Nanobody variants against an Xre family antitoxin

A tyrosine on a helix, one turn from an arginine, was the landmark of this binding site. The target was the Xre family antitoxin component of a toxin-antitoxin system from Veillonellaceae, possibly a single domain of it, and the binder was a nanobody. All structures here were modelled, so every effect on binding is a prediction and not a measurement.

Target sequence: MHFDYIRLRARIREKLGSDVVFAARLGISKTSLSLRLNNQLHFSQRDIYNSMRILQIRPDEVGAYFFERPRCEEFYF

Starting nanobody: QWQLVESGGGLVQAGGSLRLSCTASGFPFIPIYMGWYRQTAGNEREWVAWIDLDGYTQYADSVKGRFTISRDNAKNTVYLQMNSLKPEDTAVYYCAAIQIYARRYTYKMYWGQGTPVTVSS

Co-folded model of the target and the binder:
């Protein structure tokens, strides 16, 4: 299943400045984070909880950052 | 059947304090997040605060420094200590719980019935 992480990527830049810093805060490698952001690995329950603390994401926003599906008109032709 | 039951609302003068409580019961799990929203007539519910199972807290900017959320996991109860109250804090305060289901790529939101708070000048 593929998710649109554009909001998550923007939040990482806004709060931390780089994926390297975010990966370090999550306790994973930058490569592992990149695989998640490119839909080749999933974010676990624990990854999502830690990300929300690190990035100051409200629990009621979790869908917008982690479960948003690509829009058909934006991505498929 | 699950319930979220709020208490502690009422009338208070500006500068005063109130403590809200919300007890969760009948859930087949301990909610990971519990928190508070508030609503004035004609407006959408406004987020106030969240607390997770480990005690990590988040606050809306409008209440930061004045409100404190806390949680007693043994009683499955969340509290909102509201200090230095202002007339603009007047609202119906709703307890909320959220459960995230990462393996199902979804979350679920649970609401109480609300407790009114009036702050007079």
């Amino acid at each position: 299943m593929h998710f649109d992480y554009i909001r998550l990527r923007a939040r990482i830049r806004e709060k931390l400045g780089s994926d390297v810093v975010f990966a370090a805060r999550l306790g994973i490698s930058k490569t592992s984070l990149s695989l998640r952001l490119n839909n080749q690995l999933h974010f676990s329950q624990r990854d999502i909880y830690n990300s929300m603390r690190i990035l100051q994401i409200r629990p009621d926003e979790v869908g917008a950052y982690f479960f948003e599906r690509p829009r058909c008109e934006e991505f498929y032709f | 059947q699950w319930q979220l039951v709020e208490s502690g609302g009422g009338l208070v003068q500006a500068g005063g304090s109130l403590r809200l409580s919300c007890t969760a019961s009948g859930f087949p799990f301990i909610p990971i997040y519990m928190g508070w929203y508030r609503q004035t007539a004609g407006n959408e519910r406004e987020w106030v605060a969240w607390i997770d199972l480990d005690g990590y807290t988040q606050y809306a900017d409008s209440v930061k420094g004045r409100f404190t959320i806390s949680r007693d996991n043994a009683k499955n109860t969340v509290y909102l200590q509201m200090n230095s109250l202002k007339p603009e804090d007047t609202a119906v305060y709703y307890c909320a719980a959220i459960q995230i289901y990462a393996r199902r790529y979804t979350y679920k939101m649970y609401w109480g019935q609300g407790t009114p708070v009036t702050v007079s000048s």

Residues are numbered sequentially along each chain, not by an antibody scheme. At the start, that tyrosine, target Tyr49, lay against Ile32 and Tyr33 of the nanobody's first binding loop, CDR1. CDR2 met target Arg53 and Pro59, while CDR3 spread from target Gln45 across a largely nonpolar patch around Val62 and Phe67. Each variant was made from, and compared with, the parent, meaning the best nanobody up to that point.

1. Tyr33→Asn + Asp52→Pro + Tyr107→Gln, one mutation in each loop, was predicted to be harmful. Asn33 no longer reached target Pro59, Pro52 gave up the salt bridge to target Arg53, and Gln107 kept target Val62 but lost Gly63. Two aromatic rings and a charge pair disappeared together, so the blame could not be divided.

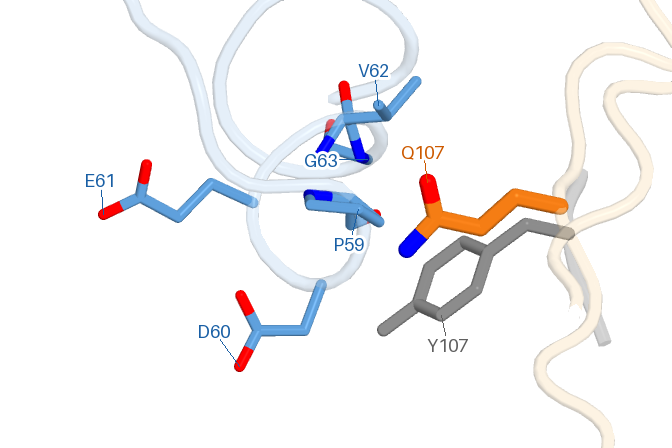
Tyr107→Gln beside target Val62 and Gly63, with the old side chain in gray, the new one in orange and target residues in blue. These views use one predicted model apiece and draw its polar contacts as dashes; a bond that most other predictions lack is treated as absent in the text.

2. With Tyr56→Ile in CDR2, the nanobody was predicted to bind more weakly. The tyrosine had rested against target Arg53 and hydrogen-bonded to its backbone. Isoleucine, shorter and without a hydroxyl, only grazed that arginine, which probably explained the loss.

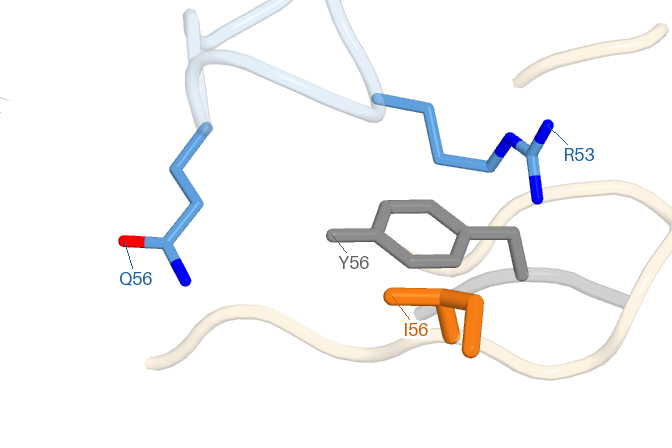
Tyr56→Ile with target Arg53 and Gln56.

3. Ile32→Glu + Tyr33→Phe + Tyr105→Gly was predicted to be helpful and became the parent. In CDR1, both new residues stayed against target Tyr49, though Phe33 exchanged target Pro59 for Met52. In CDR3, glycine surrendered nearly all the tyrosine's contact with target Met1, Phe3 and Phe67. These contacts did not explain the gain, and no single mutation could be credited.

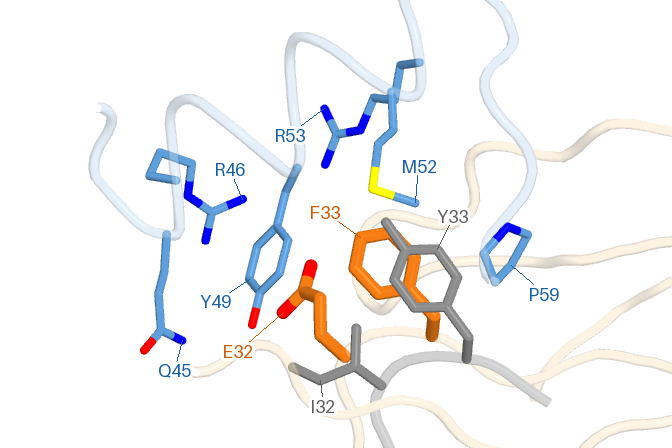
Tyr33→Phe and Ile32→Glu with target Tyr49, Met52 and Pro59.

4. Glu32→Leu in CDR1 was predicted to be damaging, so glutamate stayed. Both side chains lay against target Tyr49. Leucine might seem the more natural partner for an aromatic ring, and the contacts offered no reason for its poorer showing in this parent.

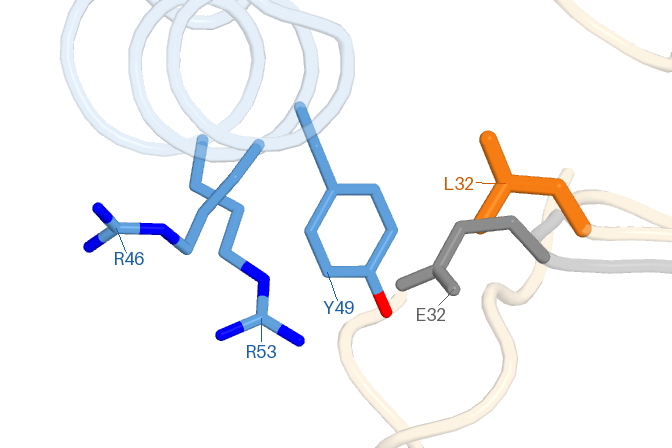
Glu32→Leu with target Arg46, Tyr49 and Arg53.

5. The variant Phe33→Trp + Gln58→Thr + Ala102→Leu was predicted to bind far more weakly. Trp33 added target Pro59 and Leu102 added target Ser44, while Thr58 lost a faint contact with target Gln56 and Ile57. However, the nanobody's Ile100 lost its backbone hydrogen bond to target Gln45 and its packing against Tyr49 and Val62. The added bulk may have displaced CDR3.

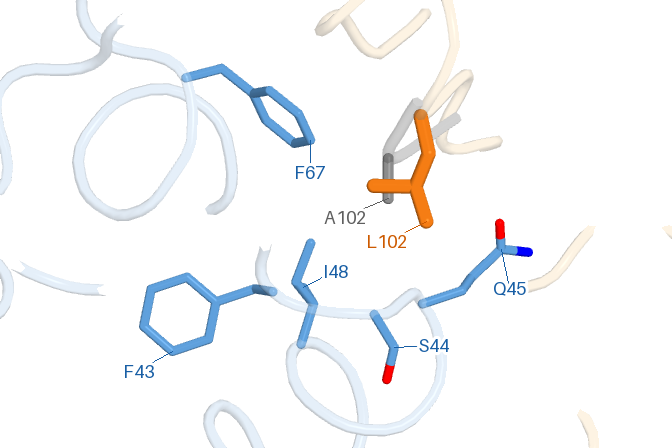
Ala102→Leu with target Ser44 and Gln45.

6. Gly105→Trp in CDR3 was predicted to be harmful. Where glycine had only brushed target Phe3 and Phe67, the large indole pressed against both and reached target Met1 and His42 too. Covering more surface was evidently not enough, perhaps because the loop paid a price to accommodate the ring.

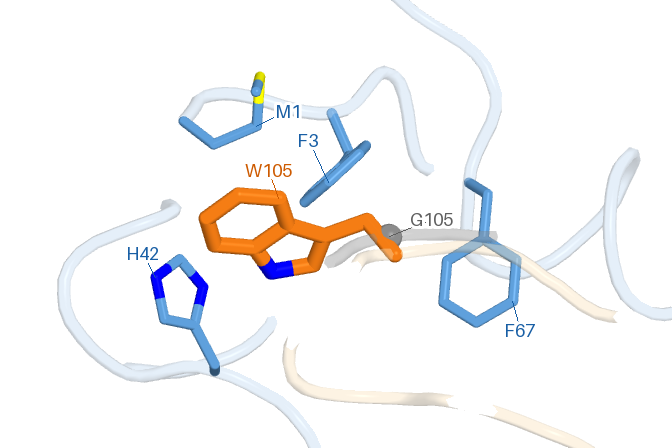
Gly105→Trp with target Met1, Phe3, His42 and Phe67.

7. Phe33→Tyr, a return to the starting residue in CDR1, was predicted to be advantageous and was carried forward. The ring kept target Tyr49 and shifted from Met52 back to Pro59. The nanobody's Glu32 and Ile100 came off Tyr49, but Glu32 gained a hydrogen bond to target Gln45. In CDR2, Asp52 settled against target Tyr49 and the Leu53 backbone hydrogen-bonded to it. One hydroxyl seemed to have reseated the neighbouring loops.

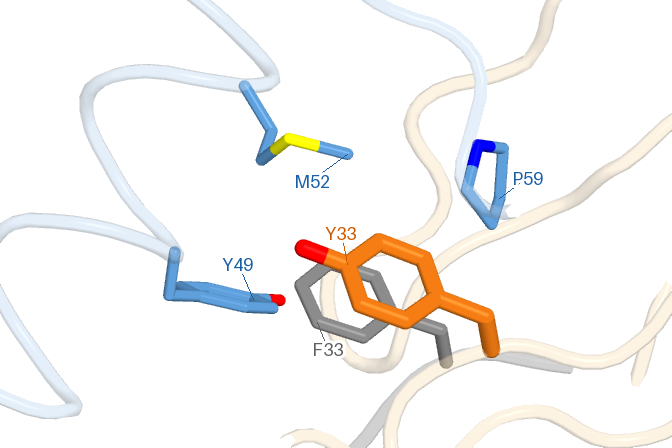
Phe33→Tyr with target Tyr49, Met52 and Pro59.

8. Tyr56→Asp + Arg103→Glu + Tyr107→Asn was predicted to be severely damaging. In the parent, Tyr56 had leaned on target Arg53, Arg103 had skimmed target Met1, and Tyr107 had covered target Val62 and Gly63. The variant could not be placed reliably on the target, so the loss of two aromatic rings was only a plausible cause.

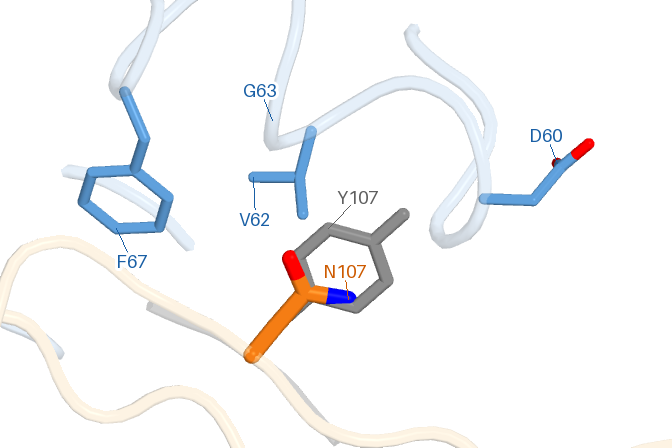
Tyr107→Asn with target Val62, Gly63 and Phe67.

9. Met109→Arg in CDR3 gave a nanobody predicted to bind more weakly. Methionine had no lasting target contact in this parent, and arginine came just within reach of target Asp60 without forming a salt bridge. Despite some new packing elsewhere in CDR3, the nanobody's Asp54 stopped resting on target Tyr49, which may have mattered more.

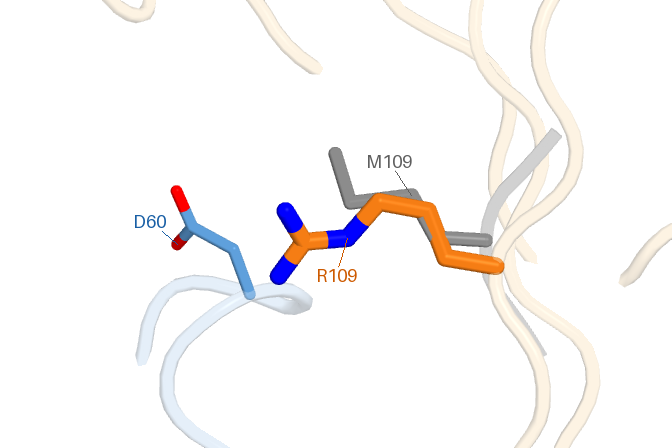
Met109→Arg with target Asp60.

10. Gln58→Met in CDR2 was predicted to be harmful. Glutamine had lightly touched target Gln56, Ile57 and Arg58, whereas methionine settled on Gln56 alone. Elsewhere in the nanobody, Tyr33 and Tyr107 gained contacts while Ile98 left target Asp60. This mixed picture gave no clear explanation.

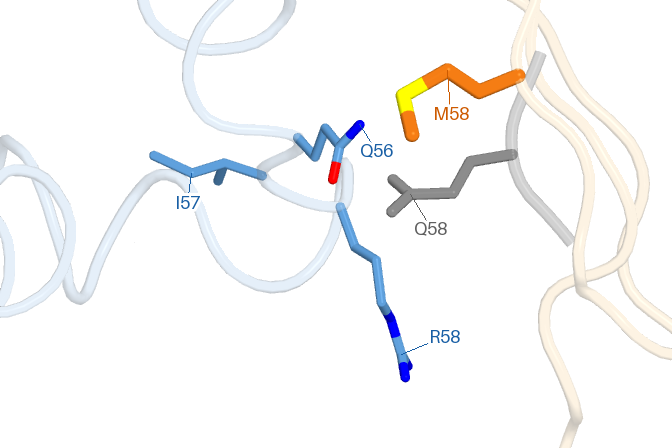
Gln58→Met with target Gln56, Ile57 and Arg58.

11. With Tyr33→Phe + Gln99→Asn + Thr106→Ser, the nanobody was predicted to bind much more weakly. The two CDR3 positions made only marginal contacts before and after. Phe33 again traded target Pro59 for Met52, and the backbones of the nanobody's Leu53 and Asp54 lost their hydrogen bonds to target Tyr49. This resembled variant 7 in reverse, although the CDR3 mutations may have contributed.

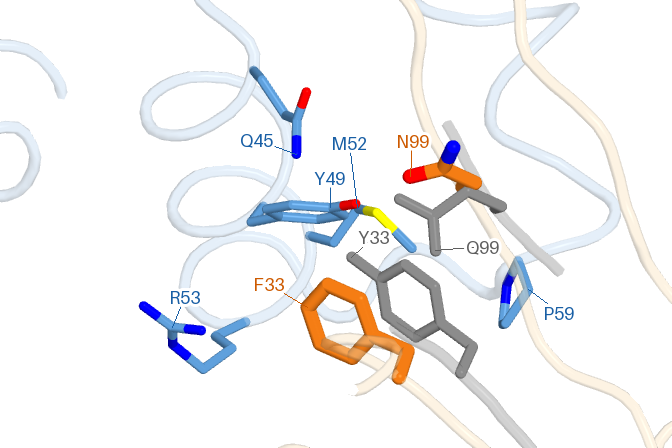
Tyr33→Phe and Gln99→Asn with target Gln45, Tyr49, Met52 and Pro59.

12. Gly105→Thr + Thr106→Ile + Tyr107→Asn, all in CDR3, was predicted to be very harmful. Positions 105 and 106 lost their light contacts around target Phe67, and Asn107 merely skimmed target Val62 and Gly63, which the tyrosine had covered. The same CDR2 backbone bonds to target Tyr49 also vanished, suggesting a disturbance beyond the mutated loop.

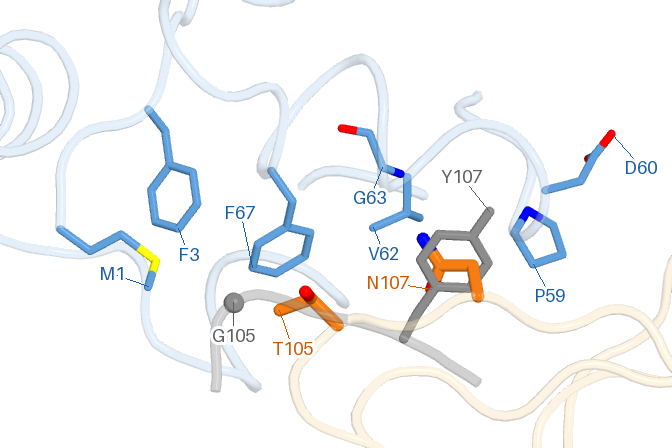
Tyr107→Asn and Gly105→Thr with target Phe3, Val62, Gly63 and Phe67.

13. Trp50→Met in CDR2 was predicted to be damaging. Methionine kept target Pro59 and added Arg58, but the nanobody's Tyr33 slipped off that proline and its Glu32 lost the hydrogen bond to target Gln45. Aromatic faces stack well on proline, and a flexible chain probably made a poorer support.

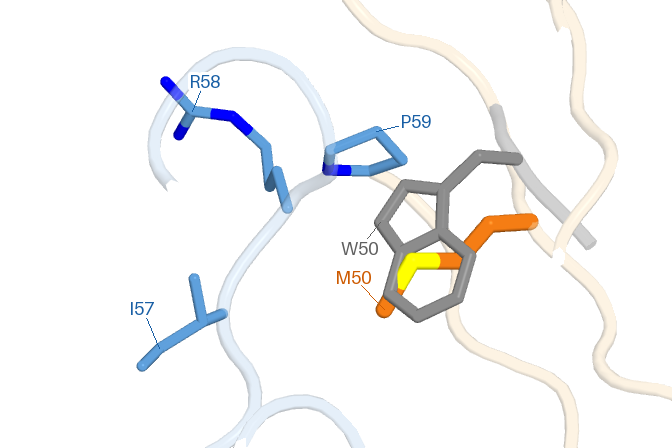
Trp50→Met with target Ile57, Arg58 and Pro59.

14. The CDR3 variant Met109→Ile was predicted to bind far more weakly. Unlike the methionine, isoleucine sat steadily against target Asp60, putting a nonpolar group beside a charge. Although packing grew in places, hydrogen bonds were lost from the nanobody's Glu32 to target Gln45 and from its Leu53 backbone to target Tyr49. The branched side chain may have shifted the whole fit.

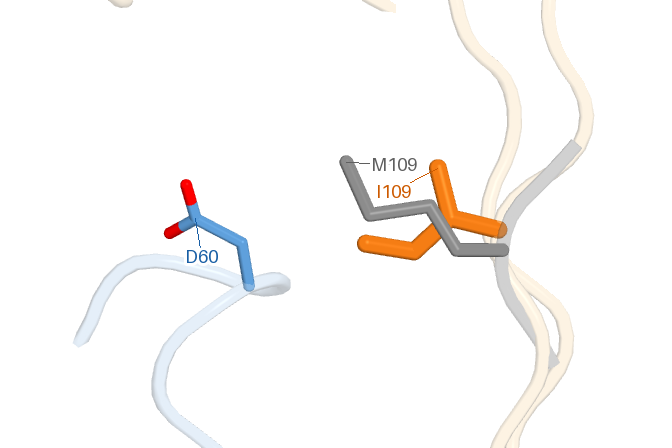
Met109→Ile with target Asp60.

15. Leu53→Pro + Tyr101→Lys + Ala102→Ser was predicted to be strongly damaging. In CDR2, Pro53 lost the backbone hydrogen bond to target Tyr49, possibly because proline constrains the backbone and lacks an amide hydrogen. In CDR3, Lys101 lost faint contacts with target Gln45 and Phe67, while Ser102 moved its packing from target Gln45 to Ser44 and bonded to the Gln45 backbone. The three effects could not be separated.

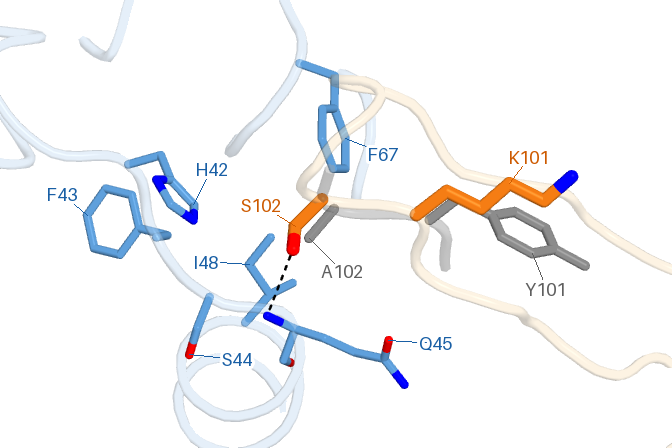
Ala102→Ser and Tyr101→Lys with target Ser44, Gln45 and Phe67.

16. Tyr33→Leu in CDR1 was predicted to be very harmful. Like phenylalanine, leucine touched target Tyr49 and Met52 but missed Pro59, and the hydrogen bonds from the nanobody's Glu32 and Leu53 disappeared. Hydrophobicity alone apparently could not replace the tyrosine's ring and hydroxyl.

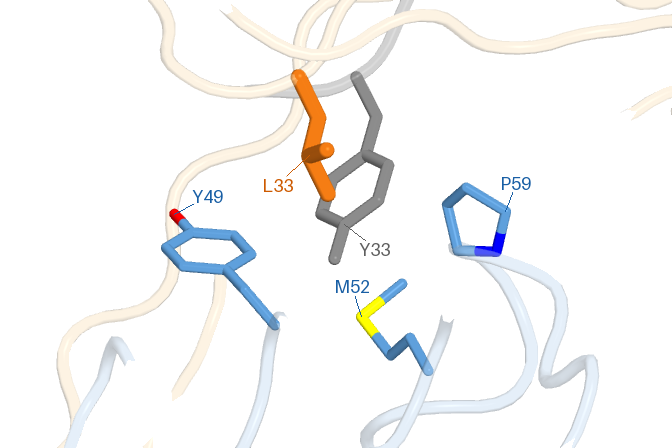
Tyr33→Leu with target Tyr49, Met52 and Pro59.

17. With Glu32→Leu in CDR1, the nanobody was predicted to bind more tightly, and the mutation was kept. Leucine exchanged the hydrogen bond to target Gln45 for packing against both Gln45 and Tyr49. The nanobody's Trp50, Leu53 and Ile100 also gained packing against target Asp60, Tyr49 and Gln45, respectively. This parent differed from that of variant 4 only in having Tyr33 instead of Phe33, so the value of leucine appeared to depend on its neighbour.

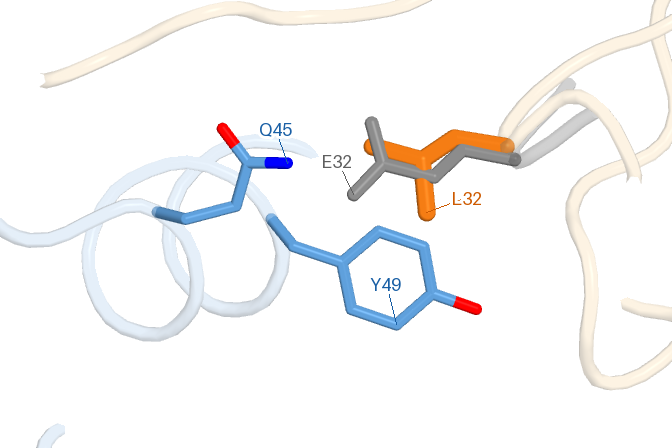
Glu32→Leu with target Gln45 and Tyr49.

Variant 17 was the best design overall and was predicted to bind far more tightly than the start. Its net changes were just Ile32→Leu + Tyr105→Gly, and its interface was modelled with confidence.

Final nanobody: QWQLVESGGGLVQAGGSLRLSCTASGFPFIPLYMGWYRQTAGNEREWVAWIDLDGYTQYADSVKGRFTISRDNAKNTVYLQMNSLKPEDTAVYYCAAIQIYARRGTYKMYWGQGTPVTVSS

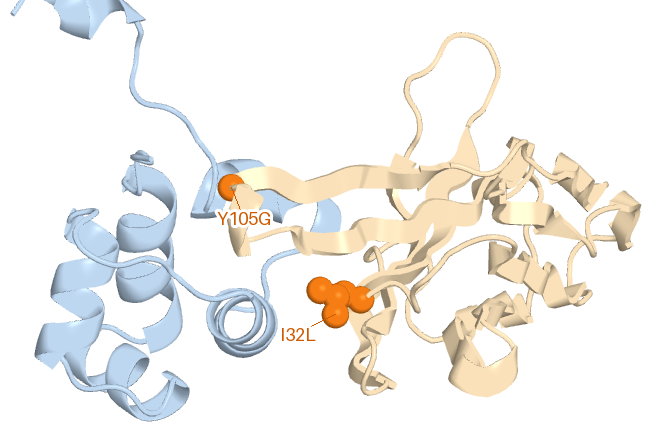
The whole final complex, with the target in pale blue, the nanobody in pale orange and the side chains that differ from the start as orange spheres.

What did this target want from a binder? The predictions favored a nanobody that surrounded target Tyr49, with tyrosine at position 33, leucine at 32 once that tyrosine was present, and backbone hydrogen bonds from Leu53 and Asp54. Target Arg53 was met by the acidic Asp52 and Asp54 and by the ring of Tyr56, while target Pro59 was better served by tryptophan than by methionine at nanobody position 50. In CDR3, Ile100 and Tyr107 covered target Val62 and Phe67, and the small Ala102 fitted against target Gln45, although none of these three was tested alone.

The predictions also favored glycine over tryptophan at nanobody position 105, and keeping its Gln58 and Met109. They argued against removing the nanobody's aromatic rings at 33, 50 and 56, and against adding contacts at the rim of the site, especially when the hydrogen bonds to target Tyr49 were lost in exchange.